Changing an antibody against a bacterial DUF4325 protein

The target was a bacterial DUF4325 domain-containing protein, possibly just one domain of it: MTVTYKIQQFTKTSKQLSTRVLADTIADKIKSDQDSVDFTDVEMISSAFADELVFKLKEKDVNFHKVVLNPNQDVRTIFQIVNKRRSKLLKVN

The starting antibody Fv, with heavy (H:) and light (L:) chains each numbered sequentially and target residues left unprefixed, was: VH: QVQLVQSGAEVKKPGSSVKVSCRASGGFFKFYVISWVRQAPGQGLEWMGGIIPADGTAQYAQKFQGRVTITADASTSTAYMELSSLRSEDTAVYYCARPAPIRVPVGIYEPQYLAYWGQGTLVTVSS VL: AIRMTQSPSSVSASVGDRVTITCRASQSISNSLAWYQQKPGKAPKLLIYSASSLQSGVPSRFSGSGSGTDFTLTISSLQPEDFATYYCQQDMDLPLTFGPGTKVDIK

The predicted pose of the binder on its target:
């Protein structure tokens, strides 16, 4: 099954996404890497929103890169920051 | 419910290899370290190595370097540990284990406190 | 690799006793320490993480303290189900290393 959600299905304030509760609500709808959310009208996200969304998707074995569609550069940058891998196994040399 | 289920006990001859599987359910597989820990009869716990399934990054304890290979198949949520050139002192229970997800600040390494353990796989090496 | 030692290697105690187990790291590990309980034939069970944080579902009679190189697990009032071997484990650096264990026998 493949579902693409619009941000407006989750919030009236689609320009700025700021809360962990909103991230949790979105993550609850995502069942697999085949589902996605259209971020076309999203201007900015908070680090709290991004951190929670990435965290909840990781718990479900869902790759957030496949879920987040059409992010602008500012949104993409924040997701990249919060998604940075922090494992001792990634230490090279 | 998070569960780690391992393959059954094995009896092996010296010089052979063994491959133990660990199937994860309940999520938390692709992006989290899966560790392998062994315990010889009456002995303590010994970390052998771990892997991050999403990109196949593995690290091994020096003692096992060259004899152990840890792999993962994200499509089946299964990790594997293969130990070659078996000796009698490799007789042990082999566990897979992994941490619970914990939110950590950016720049802090994710801790490896092993909250979830498989049931263990007894590997007996005898002639 | 960071070496972990434990003391004592074994202890016999009565129900209701306060039992203290120590763990020492060969170098500072800050608070990067876990404690595990293991009963015969079972996988280890996480009790304490980050030196002093109690894992969910673990009775409050278990507590952890310490930082740097010296750490303590305390059972405030020993119960019959606490008969087990206890291991510490450092998470400062790879390879992850465990202490040799402390066996607690109920007298």
């Amino acid at each position: 099954m493949t579902v693409t959600y619009k941000i407006q299905q989750f919030t009236k304030t689609s320009k700025q996404l700021s809360t962990r509760v909103l991230a949790d609500t979105i993550a609850d709808k995502i069942k697999s890497d085949q589902d996605s959310v259209d971020f076309t009208d999203v201007e900015m996200i908070s680090s709290a929103f991004a951190d929670e969304l990435v965290f909840k998707l990781k718990e479900k074995d869902v790759n957030f890169h496949k879920v987040v569609l059409n992010p602008n550069q500012d949104v993409r940058t924040i997701f990249q920051i919060v998604n940075k891998r922090r494992s001792k196994l990634l230490k090279v040399n | 419910q998070v569960q780690l289920v391992q393959s059954g006990a094995e009896v092996k001859k010296p010089g052979s290899s063994v491959k133990v599987s660990c199937r994860a359910s309940g999520g938390f597989f692709k992006f989290y370290v899966i560790s392998w820990v062994r315990q010889a009869p009456g002995q303590g716990l010994e970390w052998m190595g771990g892997i991050i399934p999403a990109d196949g990054t593995a690290q091994y304890a020096q003692k096992f370097q060259g004899r152990v290979t840890i792999t993962a198949d994200a499509s089946t949520s299964t990790a594997y540990m293969e130990l070659s050139s078996l000796r009698s002192e490799d007789t042990a229970v082999y566990y897979c284990a992994r941490p619970a997800p914990i939110r950590v600040p950016v720049g802090i390494y994710e801790p490896q406190y092993l909250a979830y353990w498989g049931q263990g796989t007894l590997v007996t090496v005898s002639s | 690799a960071i070496r972990m030692t434990q003391s004592p290697s074994s202890v016999s105690a009565s129900v209701g006793d306060r039992v203290t187990i120590t763990c020492r790291a060969s170098q500072s590990i800050s608070n990067s320490l876990a404690w595990y309980q293991q009963k015969p034939g079972k996988a280890p069970k996480l009790l304490i993480y980050s030196a002093s944080s109690l894992q969910s579902g673990v009775p409050s009679r278990f507590s952890g303290s310490g930082s740097g190189t010296d750490f303590t697990l305390t059972i405030s009032s020993l119960q019959p189900e606490d008969f087990a071997t206890y291991y510490c484990q450092q998470d400062m650096d790879l390879p992850l290393t465990f202490g040799p264990g402390t066996k607690v026998d109920i007298k």

Every structure and binding outcome here was computed, and none was measured.

The first mutant was H:K30S, in CDR-H1, where the lysine formed a salt bridge with D33 and hydrogen bonded and packed with D61. It was predicted to come out ahead of the starting design and became the current lead. The antibody shifted on the target: the serine hydrogen bonded to H65, and H:F28 left E59 for K58 and D61. Removing the lysine may have freed the loop to settle into a better position.

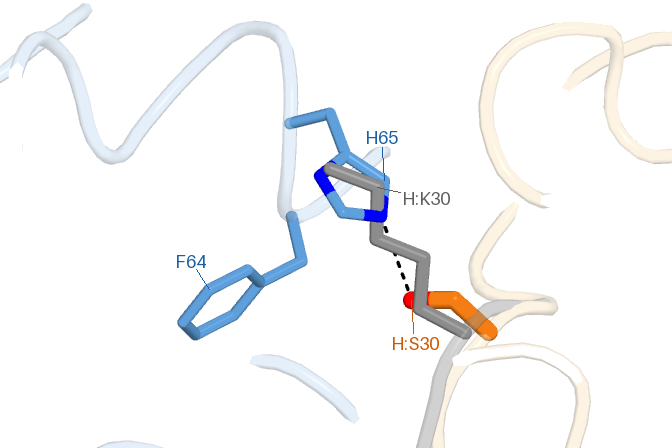
H:K30S near F64 and H65, with the old binder laid onto the new pose, the old side chain gray, the new one orange and target residues blue. Dashes in these pictures mark polar contacts in a single prediction; the text counts only contacts that most of the models share.

H:V106A trimmed a CDR-H3 valine that only grazed R20, D51 and R86. In the model, binding appeared essentially unaffected, so the valine stayed. The alanine still brushed R86, and the lost methyl groups had presumably contributed little.

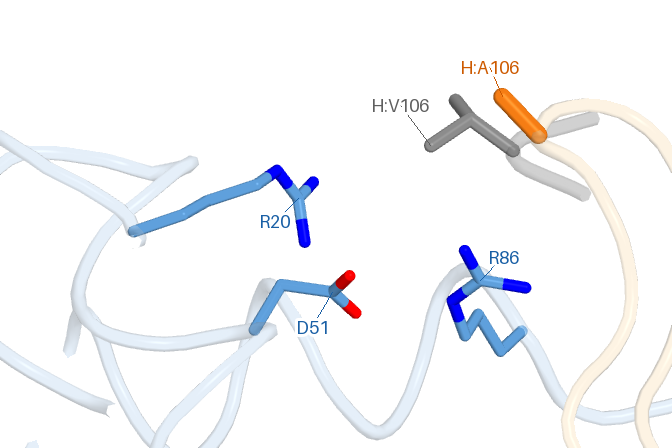
H:V106A with R20, D51 and R86.

H:F28I replaced a CDR-H1 ring that now lay against L57, K58, D61, V62 and F64, with a backbone hydrogen bond to D61. The mutant was expected to bind far less tightly. It could not be placed on the target with confidence. Isoleucine is hydrophobic too, but it branches right beside the backbone, a shape that may not have suited this site.

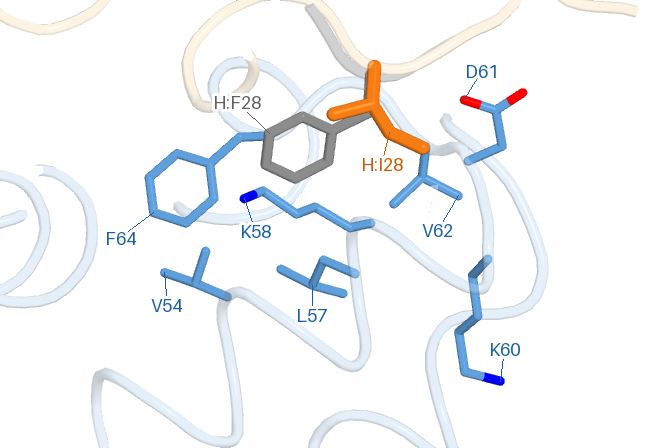
H:F28I laid onto the earlier design's pose, near L57, K58, V62 and F64.

In CDR-H3, H:Y109R swapped out a tyrosine resting on R86, S87, K88 and K91. The prediction put it far behind the current lead, with no reliable binding position. That stretch of the target is rich in positive charge, so an arginine probably brought repulsion while giving up the ring's packing surface.

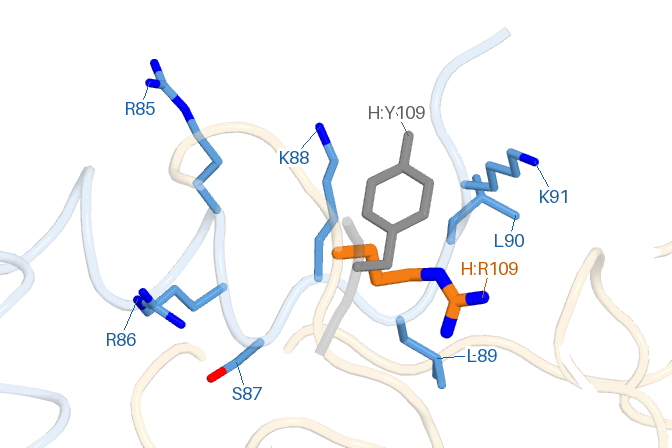
H:Y109R with the target stretch from R85 to K91.

H:F28W enlarged the ring that sat among L57, K58, D61, V62 and F64. The modeled effect was a severe impairment of binding. Tryptophan kept most of those neighbors and reached V54, but the contact with D61 disappeared, including the backbone hydrogen bond. The extra bulk may have pushed the loop out of place.

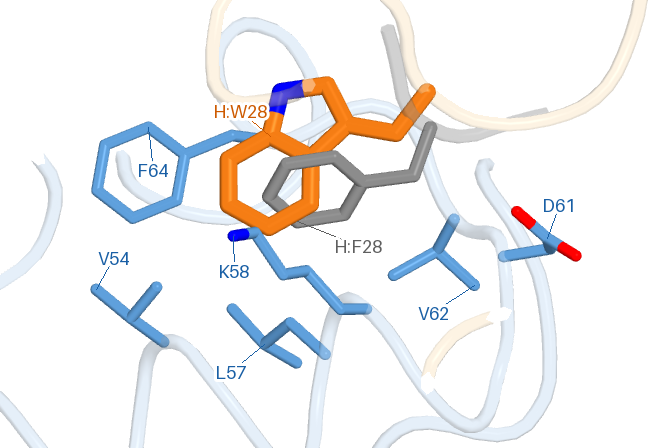
H:F28W with V54, L57, K58, D61, V62 and F64.

H:R103K changed a CDR-H3 arginine that paired with E52 and packed on F55, close to the like charges of R20 and K56. Weaker binding was predicted. Lysine kept both E52 and F55 and avoided the nearby positive charges, while elsewhere H:G27 gained a backbone bond to D61 and H:F31 lost Q80. These contacts did not clearly explain the decline, though arginine's flat tip may lie better against F55.

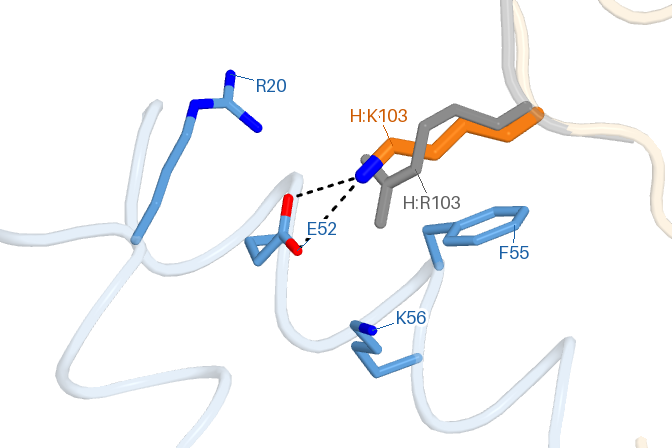
H:R103K with R20, E52, F55 and K56.

H:F28T put a small polar residue in place of the phenylalanine packed against L57, V62, F64 and their neighbors. It was projected to finish well behind the current lead. Threonine hydrogen bonded to the backbone of V62 but made none of the old packing contacts, and H:T57 lost its hold on K84. Short and branched like isoleucine, it probably could not fill the hydrophobic patch.

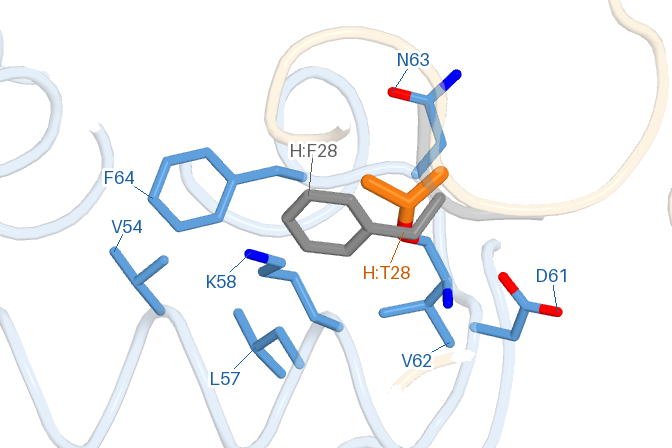
H:F28T with L57, K58, V62 and F64.

H:F31Y added a hydroxyl to a CDR-H1 ring nestled among V54, F64, F79, Q80 and N83, where the residue also made backbone hydrogen bonds with K58 and N83. Binding appeared much poorer in the model. The tyrosine lay against K58 and D61 instead, and CDR-H2 lost hydrogen bonds to Q80 and K84. The largely hydrophobic pocket likely had no room or partner for a hydroxyl.

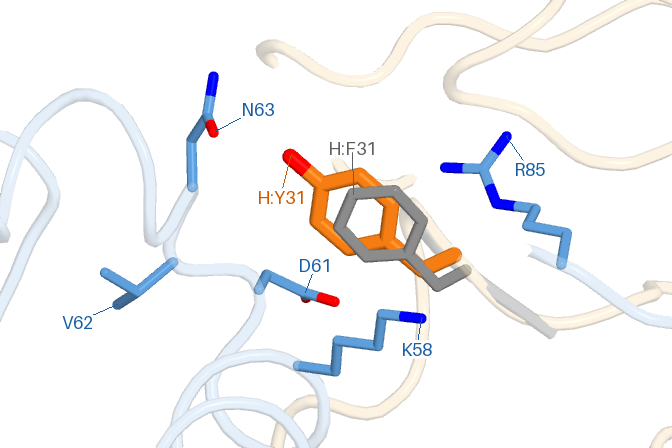
H:F31Y near K58, D61, V62 and N63, with the old binder laid onto the new pose.

H:D55G removed a CDR-H2 side chain that made only glancing contact with Q80 and K84. The antibody was predicted to bind much less tightly, and no dependable complex emerged. Such light contacts did not account for so large a loss. The aspartate may have shaped its loop or complemented the target's positive charge.

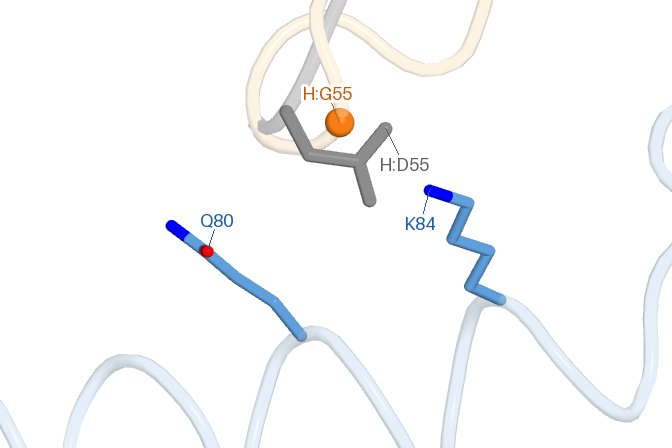
H:D55G laid onto the earlier design's pose, near Q80 and K84.

H:E110D shortened a CDR-H3 glutamate that formed a salt bridge with K58, packed on R86 and bonded to it backbone to backbone. It came out ahead in the prediction and became the current lead. Aspartate kept all of that and added a salt bridge with R86, while H:V2 gained a backbone hydrogen bond to D61 and H:S30 packed on H65. The shorter side chain seemed to hold its charge where both K58 and R86 could reach it.

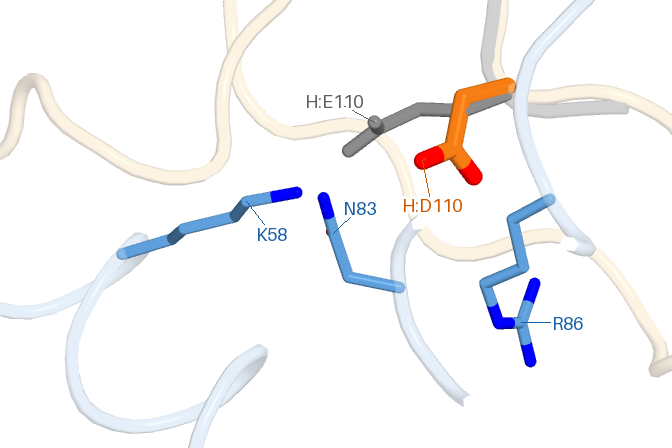
H:E110D with K58, N83 and R86.

H:F28M exchanged the ring for a flexible chain. By now the phenylalanine had backbone hydrogen bonds with both D61 and V62, and packed on them along with L57, K58 and F64. Modeled binding improved, and this mutant took over as the current lead, keeping the two earlier changes. Methionine preserved the backbone bonds and the packing on L57, K58 and F64. The contact tally offered no clear gain, since some packing was lost here and at H:S30 and H:F31. Plausibly, a long, unbranched side chain fitted the patch without straining the loop.

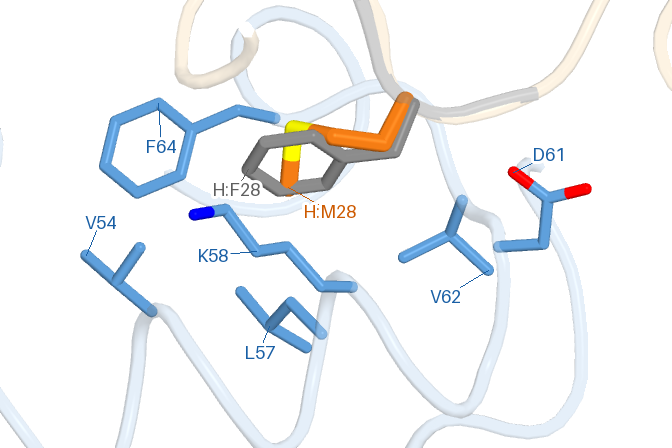
H:F28M with V54, L57, K58, D61, V62 and F64.

H:Y32W enlarged a CDR-H1 tyrosine that leaned on K58. The change was expected to loosen binding. Tryptophan kept K58 and added a hydrogen bond to D61, and its neighbors gained some packing. However, backbone bonds from H:M28 to V62 and from H:F31 to K58 were lost, as was the contact of H:P101 with F55. Accommodating the larger ring probably cost more than the new contacts returned.

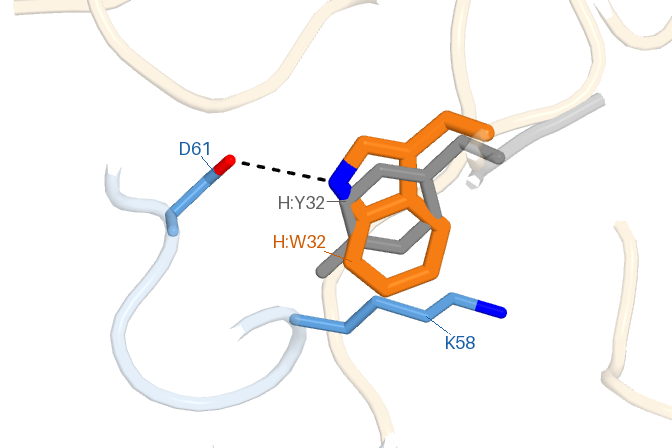
H:Y32W with K58 and D61.

H:I108M altered a CDR-H3 isoleucine at the very edge of contact with R86. It was predicted to finish about level with the current lead and was not kept. Methionine likewise only skimmed R86, suggesting that neither side chain did much at the interface.

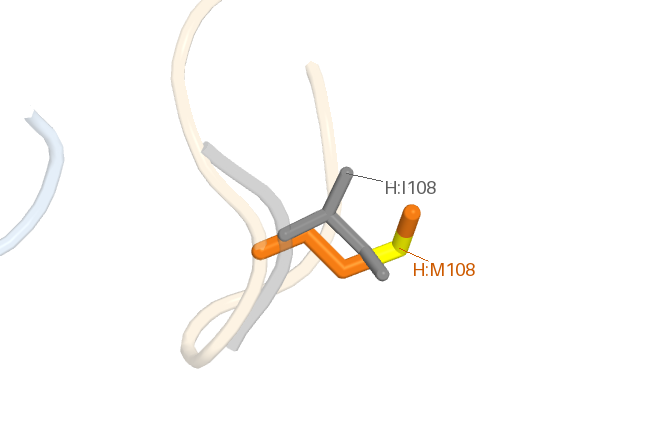
H:I108M, with no target residue close enough to be drawn.

H:D55F placed an aromatic ring where the CDR-H2 aspartate now rested against Q80. In the model, it badly impaired binding. The ring packed on L90 and H:Y109 picked up R85 and R86, but H:M28 and H:F31 lost backbone bonds to V62 and K58, and H:F31 left V54. The disturbance thus reached CDR-H1. Since glycine had also fared poorly, aspartate's charge or its influence on loop shape may have mattered.

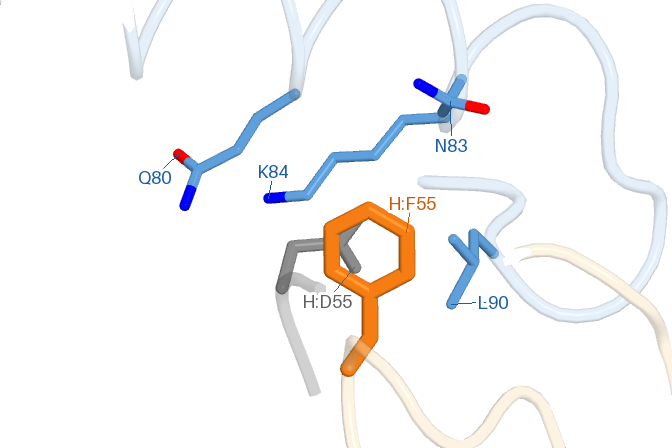
H:D55F with Q80, N83, K84 and L90.

H:Y109H offered a smaller, more polar ring in place of the tyrosine lying along S87, K88 and K91. Predicted binding was far weaker, and the antibody found no convincing position. Histidine is usually uncharged, so taken with the arginine result, this pointed to a need for tyrosine's broad face against the lysine side chains.

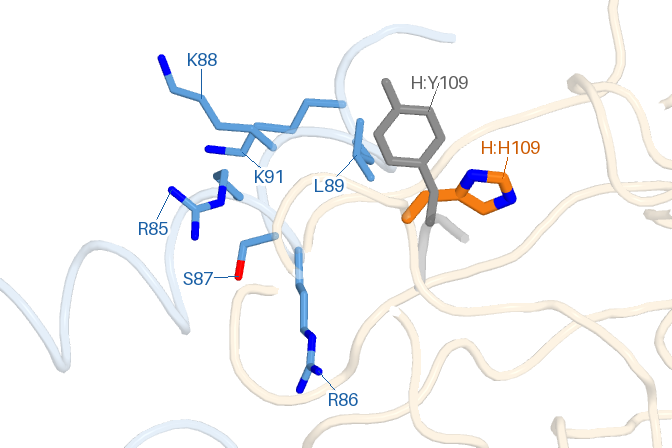
H:Y109H with S87, K88, K91 and their neighbors.

H:A58S added a hydroxyl to a CDR-H2 alanine that scarcely reached L89. The calculation left it roughly even with the current lead, and alanine was retained. Serine stayed just as marginal, although H:T57 gained packing on L90. The position was probably too peripheral for so small a change to matter.

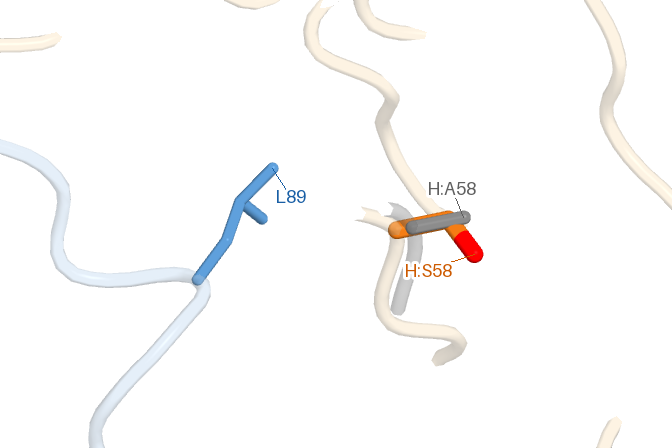
H:A58S with L89.

In CDR-L3, L:D91E lengthened an aspartate that held K88 through a salt bridge and a backbone hydrogen bond. Modeled binding was about the same, so the change was not carried forward. Glutamate kept both interactions, while H:Q59 lost its packing on L89. The flexible lysine could apparently meet an acid of either length.

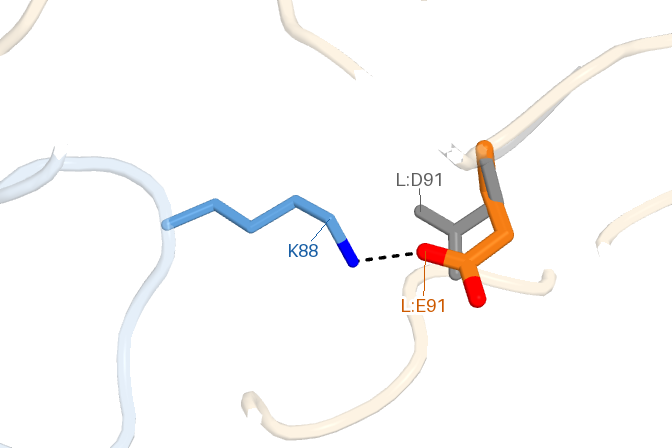
L:D91E with K88.

H:G50H introduced a ring at a CDR-H2 glycine that sat just within reach of L89. The mutant was expected to bind far less tightly and yielded no trustworthy complex. This position lies at the base of the loop, where a bulky side chain may have crowded the target or the antibody's own residues.

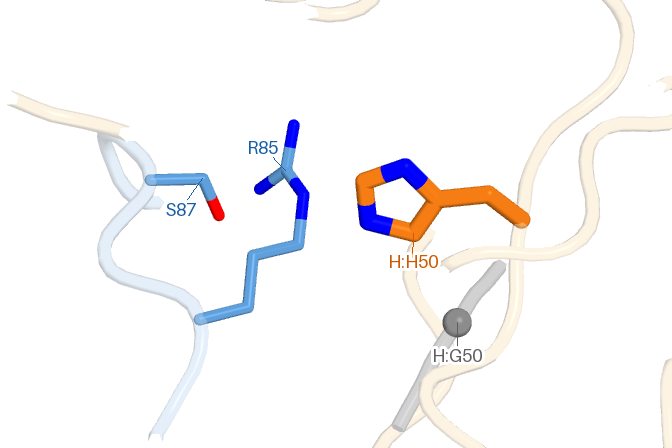
H:G50H with R85 and S87.

The best design overall combined H:K30S, H:E110D and H:F28M. It had a confidently modeled interface and was predicted to bind far better than the starting antibody.

Its sequence was: VH: QVQLVQSGAEVKKPGSSVKVSCRASGGMFSFYVISWVRQAPGQGLEWMGGIIPADGTAQYAQKFQGRVTITADASTSTAYMELSSLRSEDTAVYYCARPAPIRVPVGIYDPQYLAYWGQGTLVTVSS VL: AIRMTQSPSSVSASVGDRVTITCRASQSISNSLAWYQQKPGKAPKLLIYSASSLQSGVPSRFSGSGSGTDFTLTISSLQPEDFATYYCQQDMDLPLTFGPGTKVDIK

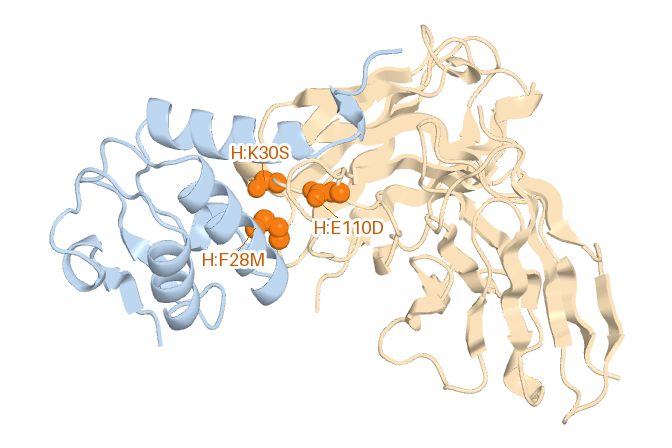
The final complex, with the target pale blue, the binder pale orange and side chains that differ from the start as orange spheres.

The predictions favored a binder that matched this target's hydrophobic patches closely in shape. That meant methionine at H:28, against L57, K58 and F64 with backbone bonds to D61 and V62, and phenylalanine at H:31, among V54, F64 and F79. Serine was preferred to lysine at H:30, tyrosine to tryptophan at H:32, and arginine to lysine at H:103, beside E52 and F55.

The target's positive residues called for acids and a broad ring: aspartate at H:110 between K58 and R86, either acid at L:91 for K88, and tyrosine at H:109 along S87, K88 and K91. H:V33, H:I52, H:T57, H:Q59 and L:L94 surrounded L89, though none was varied. Modest changes at H:58, H:106 and H:108 made little difference.

The predictions argued against short branched or oversized residues at H:28, a hydroxyl on the H:31 ring, and arginine or histidine at H:109. They also favored keeping H:D55 and H:G50, which were sensitive to change despite making little contact with the target.